# A nanobody against a DUF5655 domain

The binder covered a surface of strands and loops on a DUF5655 domain-containing protein from Acidobacteriota, where aromatic and methionine side chains lay among lysines and arginines. All structures and changes in binding described here were computed, and none was measured.

Target sequence: MKRARPKLHKISEEMKAWSVALADEVASWPQVKFRPMFGFLGAYRANKIFAALPRTRTMDPPNSVAFKLPMENKRLRAKAQSDKRIHFADMARASWLTFVMHSDADVNPALEWLGRAYEAAASQKKK

Starting nanobody: EVKLVESGGGLVQPGGSLRLSCAASGSTFDYIEMGWYRQTPGKQRDLVADIELGGGTNYGDSVKGRFTISRDNTKNTVYLQMNSLKPEDTAVYYCYGVGSNFKAYWGQGTQVTVSS

Residues are numbered sequentially along each chain, without an antibody numbering scheme. Each step made substitutions in the reference, the best design up to that point, and was compared with it.

## Step 1. S100D and N101Q

In the binder's CDR3, S100 rested against target F38, and N101 grazed target D60. The double substitution was a predicted improvement on the starting design and became the reference.

D100 formed a salt bridge with target R57. The longer Q101 hydrogen-bonded to target H9, lay against M59 and D60, and made a backbone hydrogen bond with D60. Either the charge pairing or the added reach could have supplied the gain.

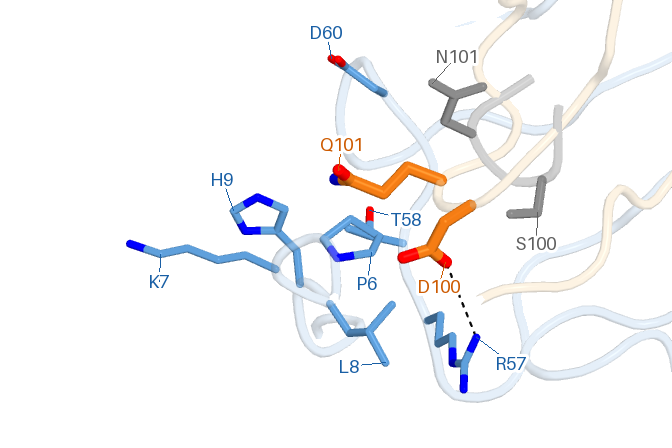
S100D and N101Q near target H9, R57 and D60, with old side chains in gray, new ones in orange and target residues in blue. These views use one predicted model apiece and draw its polar contacts as dashes; the text follows the consensus of the predictions, so the two can differ.

## Step 2. I32V and Q101D

Binder I32, in CDR1, touched target M37, F38 and F40, while Q101 engaged H9, M59 and D60. The predicted effect of shortening both was weaker binding, and the reference stood.

V32 kept M37 and F38 but lost F40. D101 only brushed the target and made neither of the glutamine's hydrogen bonds. This step could not apportion the cost between them.

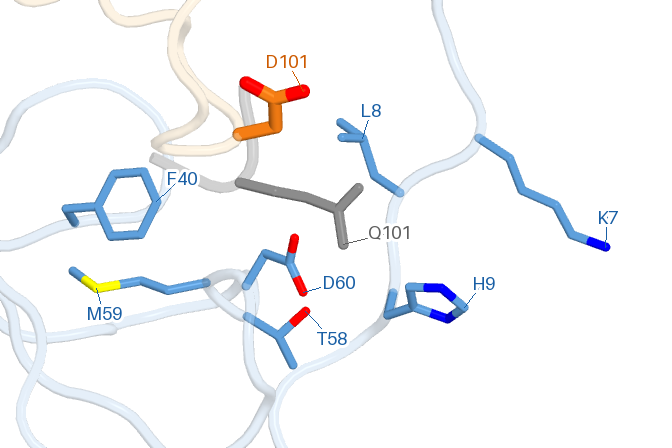
Q101D beside target L8, H9, M59 and D60.

## Step 3. T28E and E52W

Binder T28, in CDR1, skimmed target R3 and P6; E52, in CDR2, hydrogen-bonded to target Y44. The binder bearing both substitutions underperformed the reference in the prediction and was dropped.

E28 remained marginal, near target K2 and R3. W52 spread over M37, Y44 and I49 without the hydrogen bond. Added nonpolar contact may have been poor compensation for the carboxylate, although T28E could also have contributed.

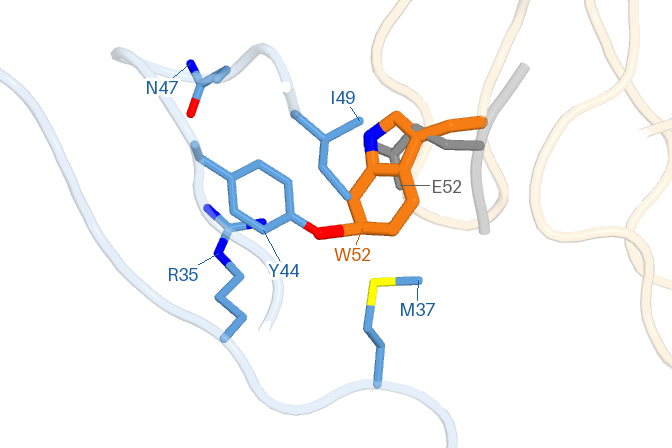
E52W among target M37, Y44 and I49.

## Step 4. Q101D

This step changed only binder Q101, the hydrogen-bonding partner of target H9 and the D60 backbone. Against the reference, the variant was expected to bind more weakly and was not kept.

D101 merely grazed target L8, the pose shifted, and binder D100 exchanged target R57 for R5. Aspartate was probably too short to reach H9, and its charge unwelcome near D60. This substitution alone could have explained the loss in step 2.

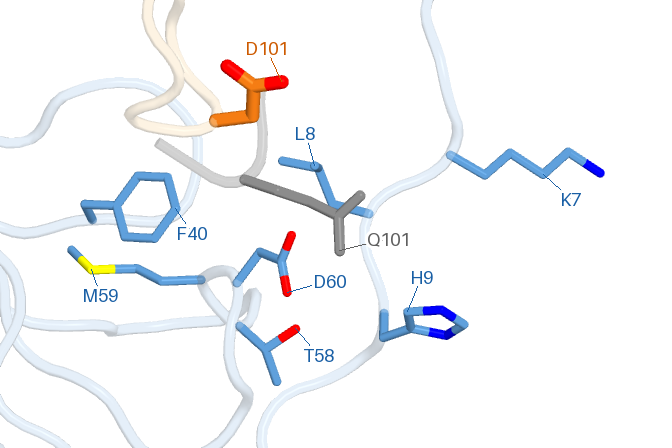
Q101D near target L8, H9 and D60.

## Step 5. F102L

Binder F102, in CDR3, sat in a hydrophobic pocket formed by target F40, A52, M59, A66 and W96. Once leucine was introduced, the modelled interaction weakened greatly, so phenylalanine stayed.

L102 reached only target M37 and W96, and the binder shifted, losing the D100 salt bridge to R57. Hydrophobicity alone seemed insufficient: a smaller, branched side chain could not fill the space as the flat ring had.

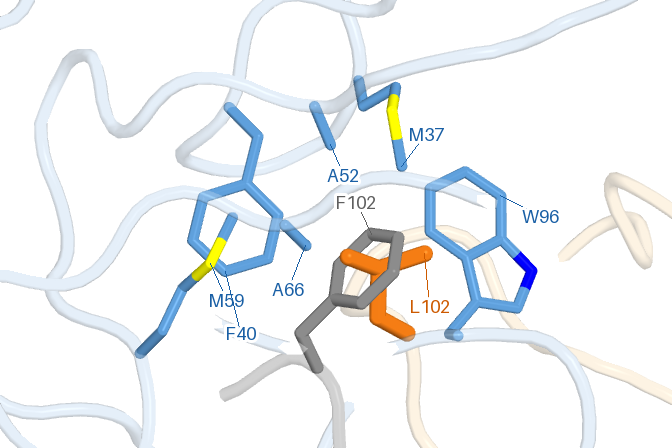
F102L among target M37, F40, A52, M59, A66 and W96.

## Step 6. T28F and E52F

Phenylalanine replaced both binder T28, lightly touching target R3 and P6, and E52, hydrogen-bonded to Y44. The pair was predicted to leave the nanobody binding far less tightly and was discarded.

No reliable pose emerged. Phenylalanine could not have preserved the bond to Y44, but the separate effects of the substitutions remained unknown.

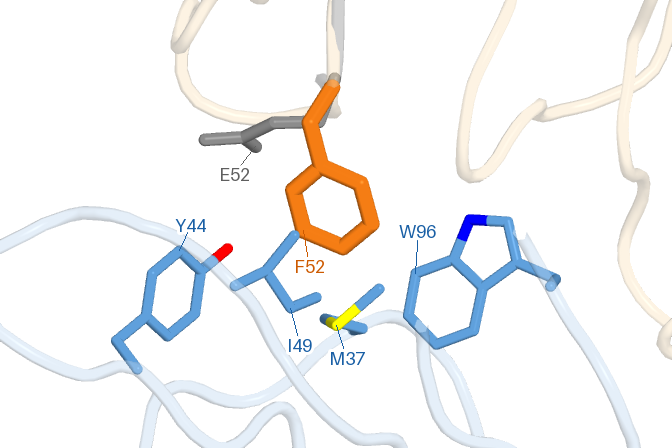
E52F, with the variant laid onto the earlier design's pose, near target M37, Y44 and I49.

## Step 7. E52Y

Binder E52 alone was changed, placing a phenol where a carboxylate had met target Y44. The result was a large predicted regression, and the reference was unchanged.

The binder could not be placed with confidence. A hydroxyl apparently did not stand in for the acid in this lysine-rich region. Bulk alone was an unlikely explanation, since the larger tryptophan had retained a pose.

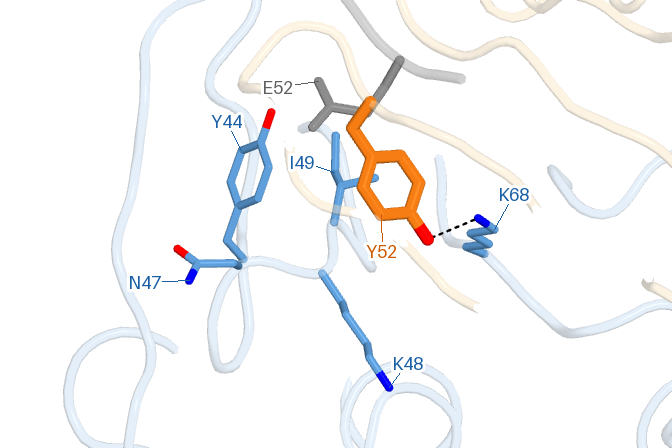
E52Y near target Y44, K48, I49 and K68.

## Step 8. F102N

Asparagine replaced binder F102, the ring lodged among target F40, M59 and W96. The computed effect was much weaker binding, and the variant was set aside.

Its placement was uncertain. A small amide would have underfilled the pocket and given up water for largely nonpolar surroundings.

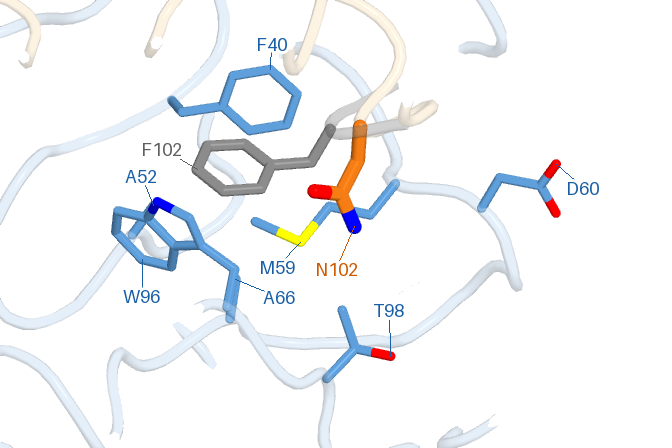
F102N, overlaid on the earlier design's pose, among target F40, A52, M59, A66 and W96.

## Step 9. E33L and E52S

Binder E33, in CDR1, formed a salt bridge with target K68 and a hydrogen bond with W96, while E52 bonded to Y44. The binder bearing both substitutions fell far below the reference in predicted binding and was dropped.

No dependable pose remained. Removing both acids plausibly spoiled the charge match with the target's lysines, though neither substitution was isolated.

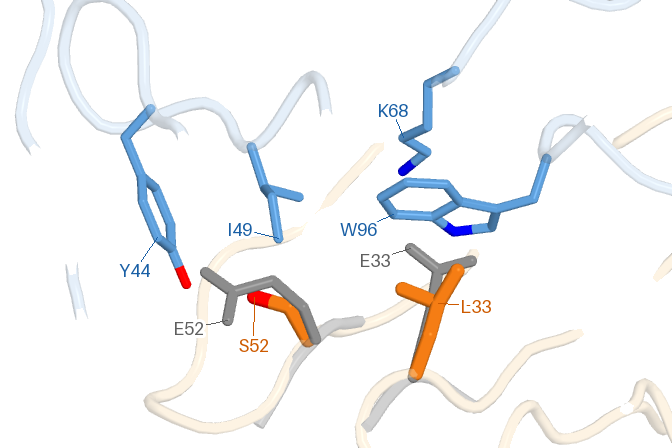
E33L and E52S, overlaid on the earlier design's pose, near target Y44, K68 and W96.

## Step 10. L53K

Binder L53, in CDR2, lay against the ring of target F38. Compared with the reference, the lysine variant was predicted to bind more weakly, so leucine stayed.

K53 scarcely reached F38. The substitution probably sacrificed a useful nonpolar contact while bringing positive charge toward an already basic surface.

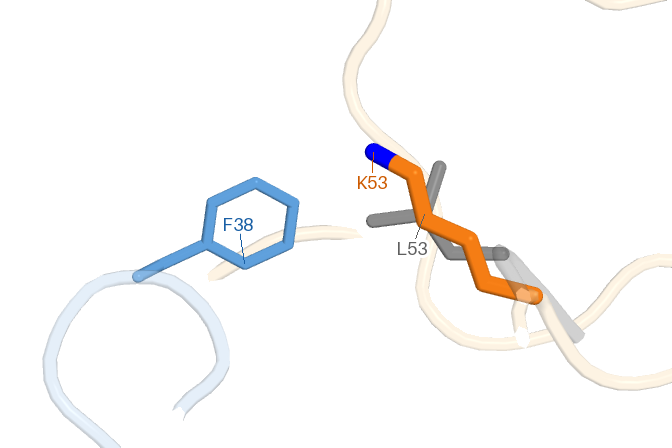
L53K beside target F38.

## Step 11. F102S

Serine replaced binder F102 in the pocket lined by target F40, A52, M59, A66 and W96. With serine in place, the computed interaction weakened sharply, and the reference stood.

The prediction settled on no credible pose. Like asparagine, serine presumably offered too little volume and too much polarity.

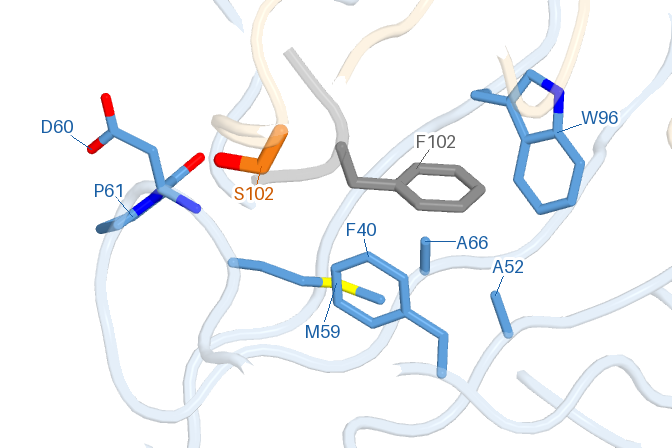
F102S, overlaid on the earlier design's pose, among target F40, M59 and W96.

## Step 12. T57A and F102G

Binder T57, in CDR2, made a backbone hydrogen bond with target K48, and F102 occupied the hydrophobic pocket. Together the substitutions were expected to leave binding far weaker, and neither was retained.

The pose was again unresolved. Given the earlier results at position 102, loss of the ring was the likelier cause; T57A could not be judged separately.

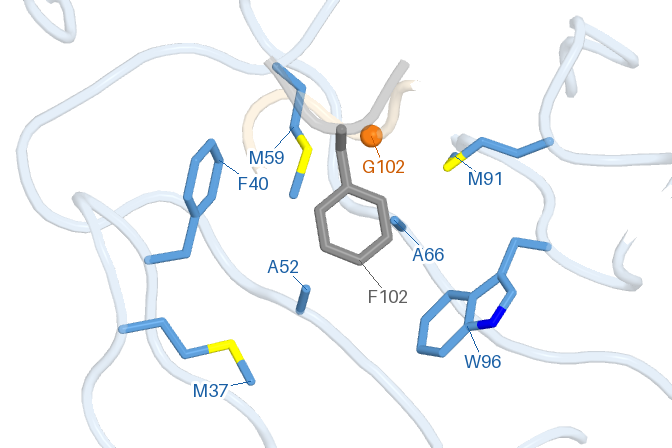
F102G among target F40, A52, M59, A66 and W96.

## Step 13. E52D and N58D

In the binder's CDR2, E52 hydrogen-bonded to target Y44 and N58 to target K48. The pair of aspartates was a predicted improvement and became the new reference.

The pose shifted. D52 formed a salt bridge with K48 and a hydrogen bond to the target's I49 backbone, while D58 rested against K48 and Q124. Binder Q101 left H9 but gained a side-chain hydrogen bond to the D60 backbone. A shorter acid and extra negative charge plausibly suited the K48 region, although the credit could not be divided.

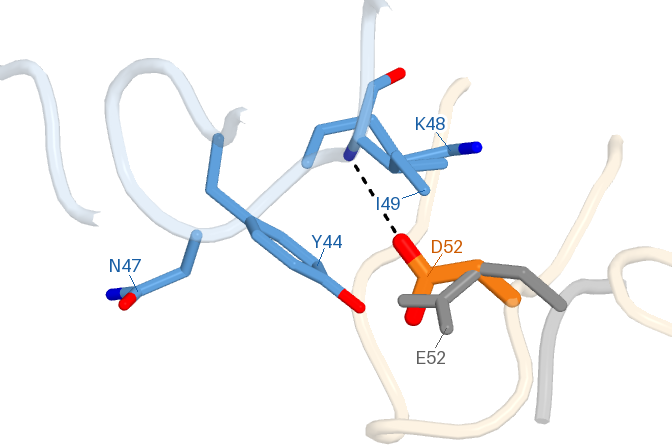
E52D near target Y44, K48 and I49.

## Step 14. I32V

Binder I32, now touching target M37 and F38, was shortened to valine on its own. The predicted effect was stronger binding, and this variant became the reference.

V32 kept both contacts and added target I49, perhaps because the smaller side chain allowed a closer fit. The result suggested that Q101D had caused the loss in step 2, though the background and pose had since changed.

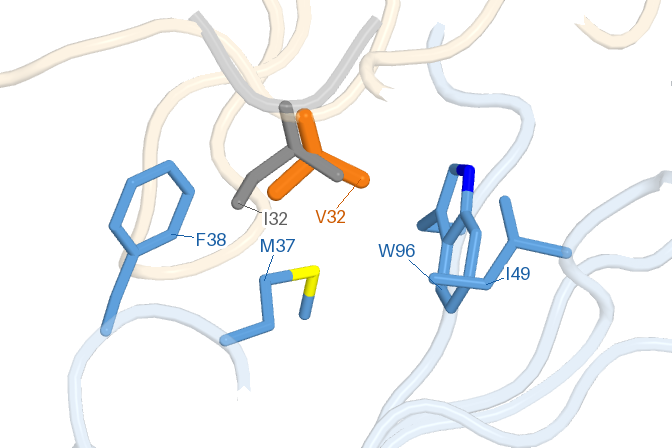
I32V among target M37, F38, I49 and W96.

## Step 15. D52T

Threonine replaced binder D52, which paired with target K48 and bonded to the I49 backbone. This binder greatly underperformed the reference in the prediction, so aspartate stayed.

T52 retained only its contact with I49. The pose shifted, and binder E33 and D50 also lost their salt bridges to K48; a new one from D58 did not compensate. The acid at position 52 appeared to organize a wider charge network.

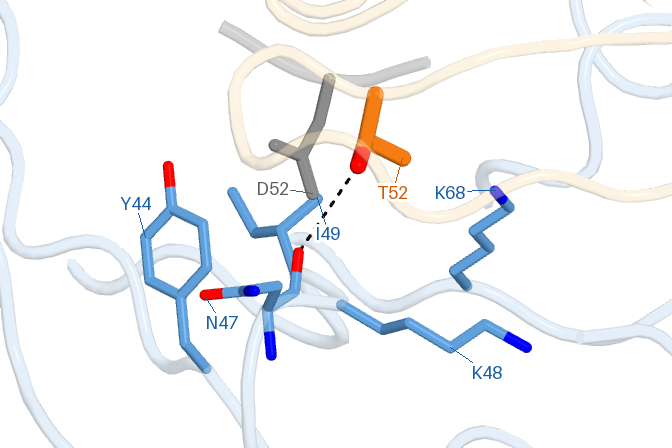
D52T near target K48, I49 and K68.

## Step 16. T57Y

Tyrosine replaced binder T57, whose backbone now hydrogen-bonded to target Q124. Variant and reference were expected to bind about equally well, and the reference was kept.

Y57 leaned on target K127 in place of that bond. The exchange seemed roughly even, suggesting that this edge of the interface tolerated bulk without rewarding it.

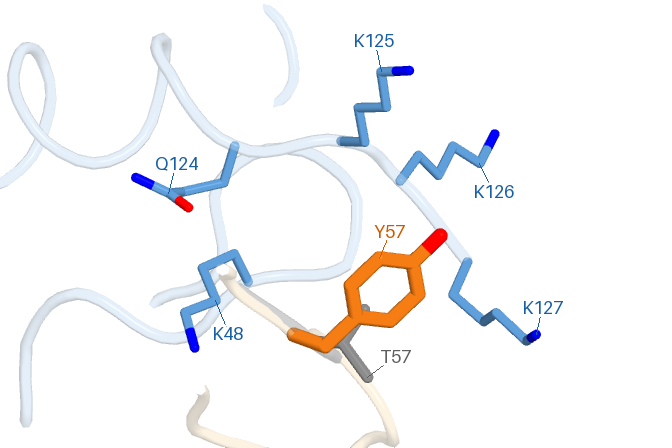
T57Y near target K48, Q124 and K127.

## Step 17. D100P and A104L

In the binder's CDR3, D100 touched target F38 and paired with R57, while A104 sat against target A94. Once both substitutions were introduced, the modelled interaction weakened greatly, and they were discarded.

P100 kept F38 but lost the salt bridge, L104 hardly met A94, and the pose shifted. Lost charge, proline's backbone constraint or crowding by leucine could each have contributed.

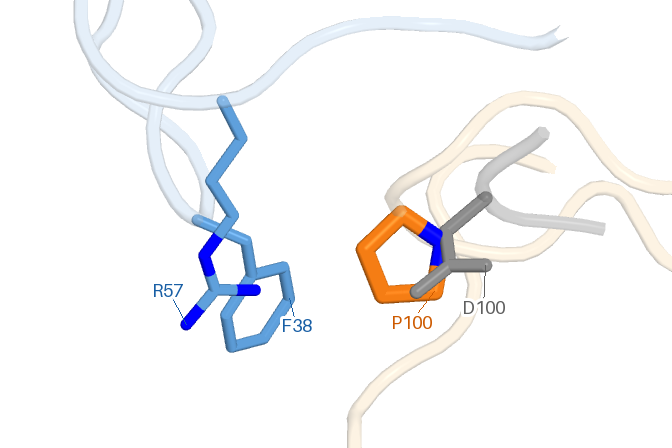
D100P beside target F38 and R57.

## Step 18. F102A

Alanine replaced binder F102, whose pocket now included target M37 as well as F40, A52, M59, A66 and W96. This was predicted to leave the nanobody binding far less tightly, and the reference stood.

No trustworthy pose was found. Although nonpolar, a methyl group would have left the pocket almost empty, consistent with the other smaller replacements.

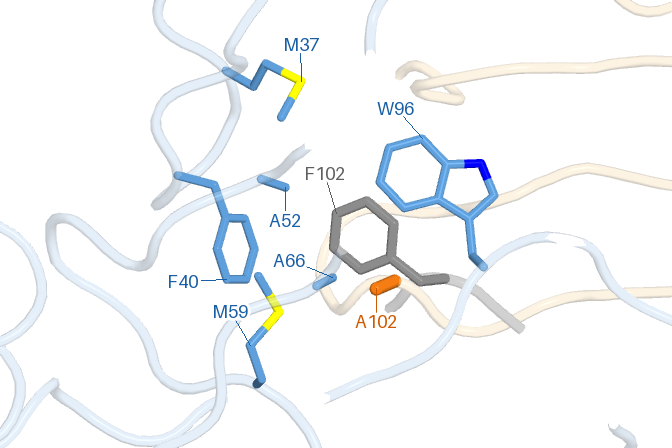
F102A among target M37, F40, A52, M59, A66 and W96.

## What the target wanted from a binder

The best design was the reference from step 14, carrying I32V, E52D, N58D, S100D and N101Q. It had a confidently modelled interface and was predicted to bind far better than the starting nanobody.

Final sequence: EVKLVESGGGLVQPGGSLRLSCAASGSTFDYVEMGWYRQTPGKQRDLVADIDLGGGTDYGDSVKGRFTISRDNTKNTVYLQMNSLKPEDTAVYYCYGVGDQFKAYWGQGTQVTVSS

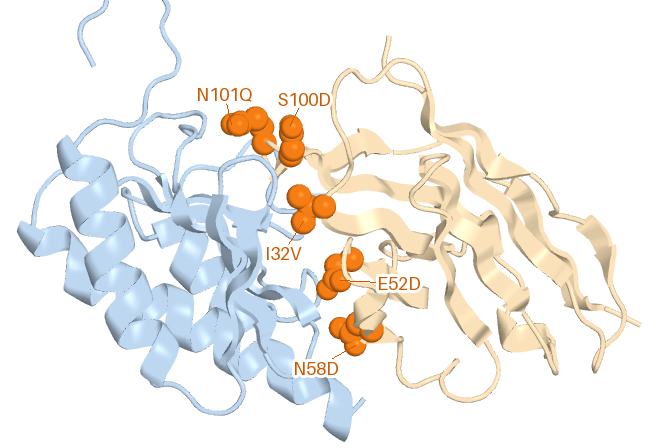
The final complex, with the target in pale blue, the binder in pale orange and side chains that differ from the start as orange spheres.

The predictions favored a phenylalanine anchor at binder position 102, filling the pocket of target M37, F40, A52, M59, A66 and W96. Beside it they favored compact nonpolar side chains, V32 and L53, against target F38.

They also favored acids facing the target's basic residues. Binder E33, D50 and D52 gathered around target K48, with E33 and D50 also reaching K68, and D100 paired with R57. Position 52 had the clearest support, while D58 and D100 entered only as parts of paired substitutions. Negative charge did not suit every site: near target D60, position 101 did better with neutral glutamine.

The changes to avoid, by these predictions, were a smaller side chain at binder position 102, a neutral one at 52, lysine at 53 and aspartate at 101.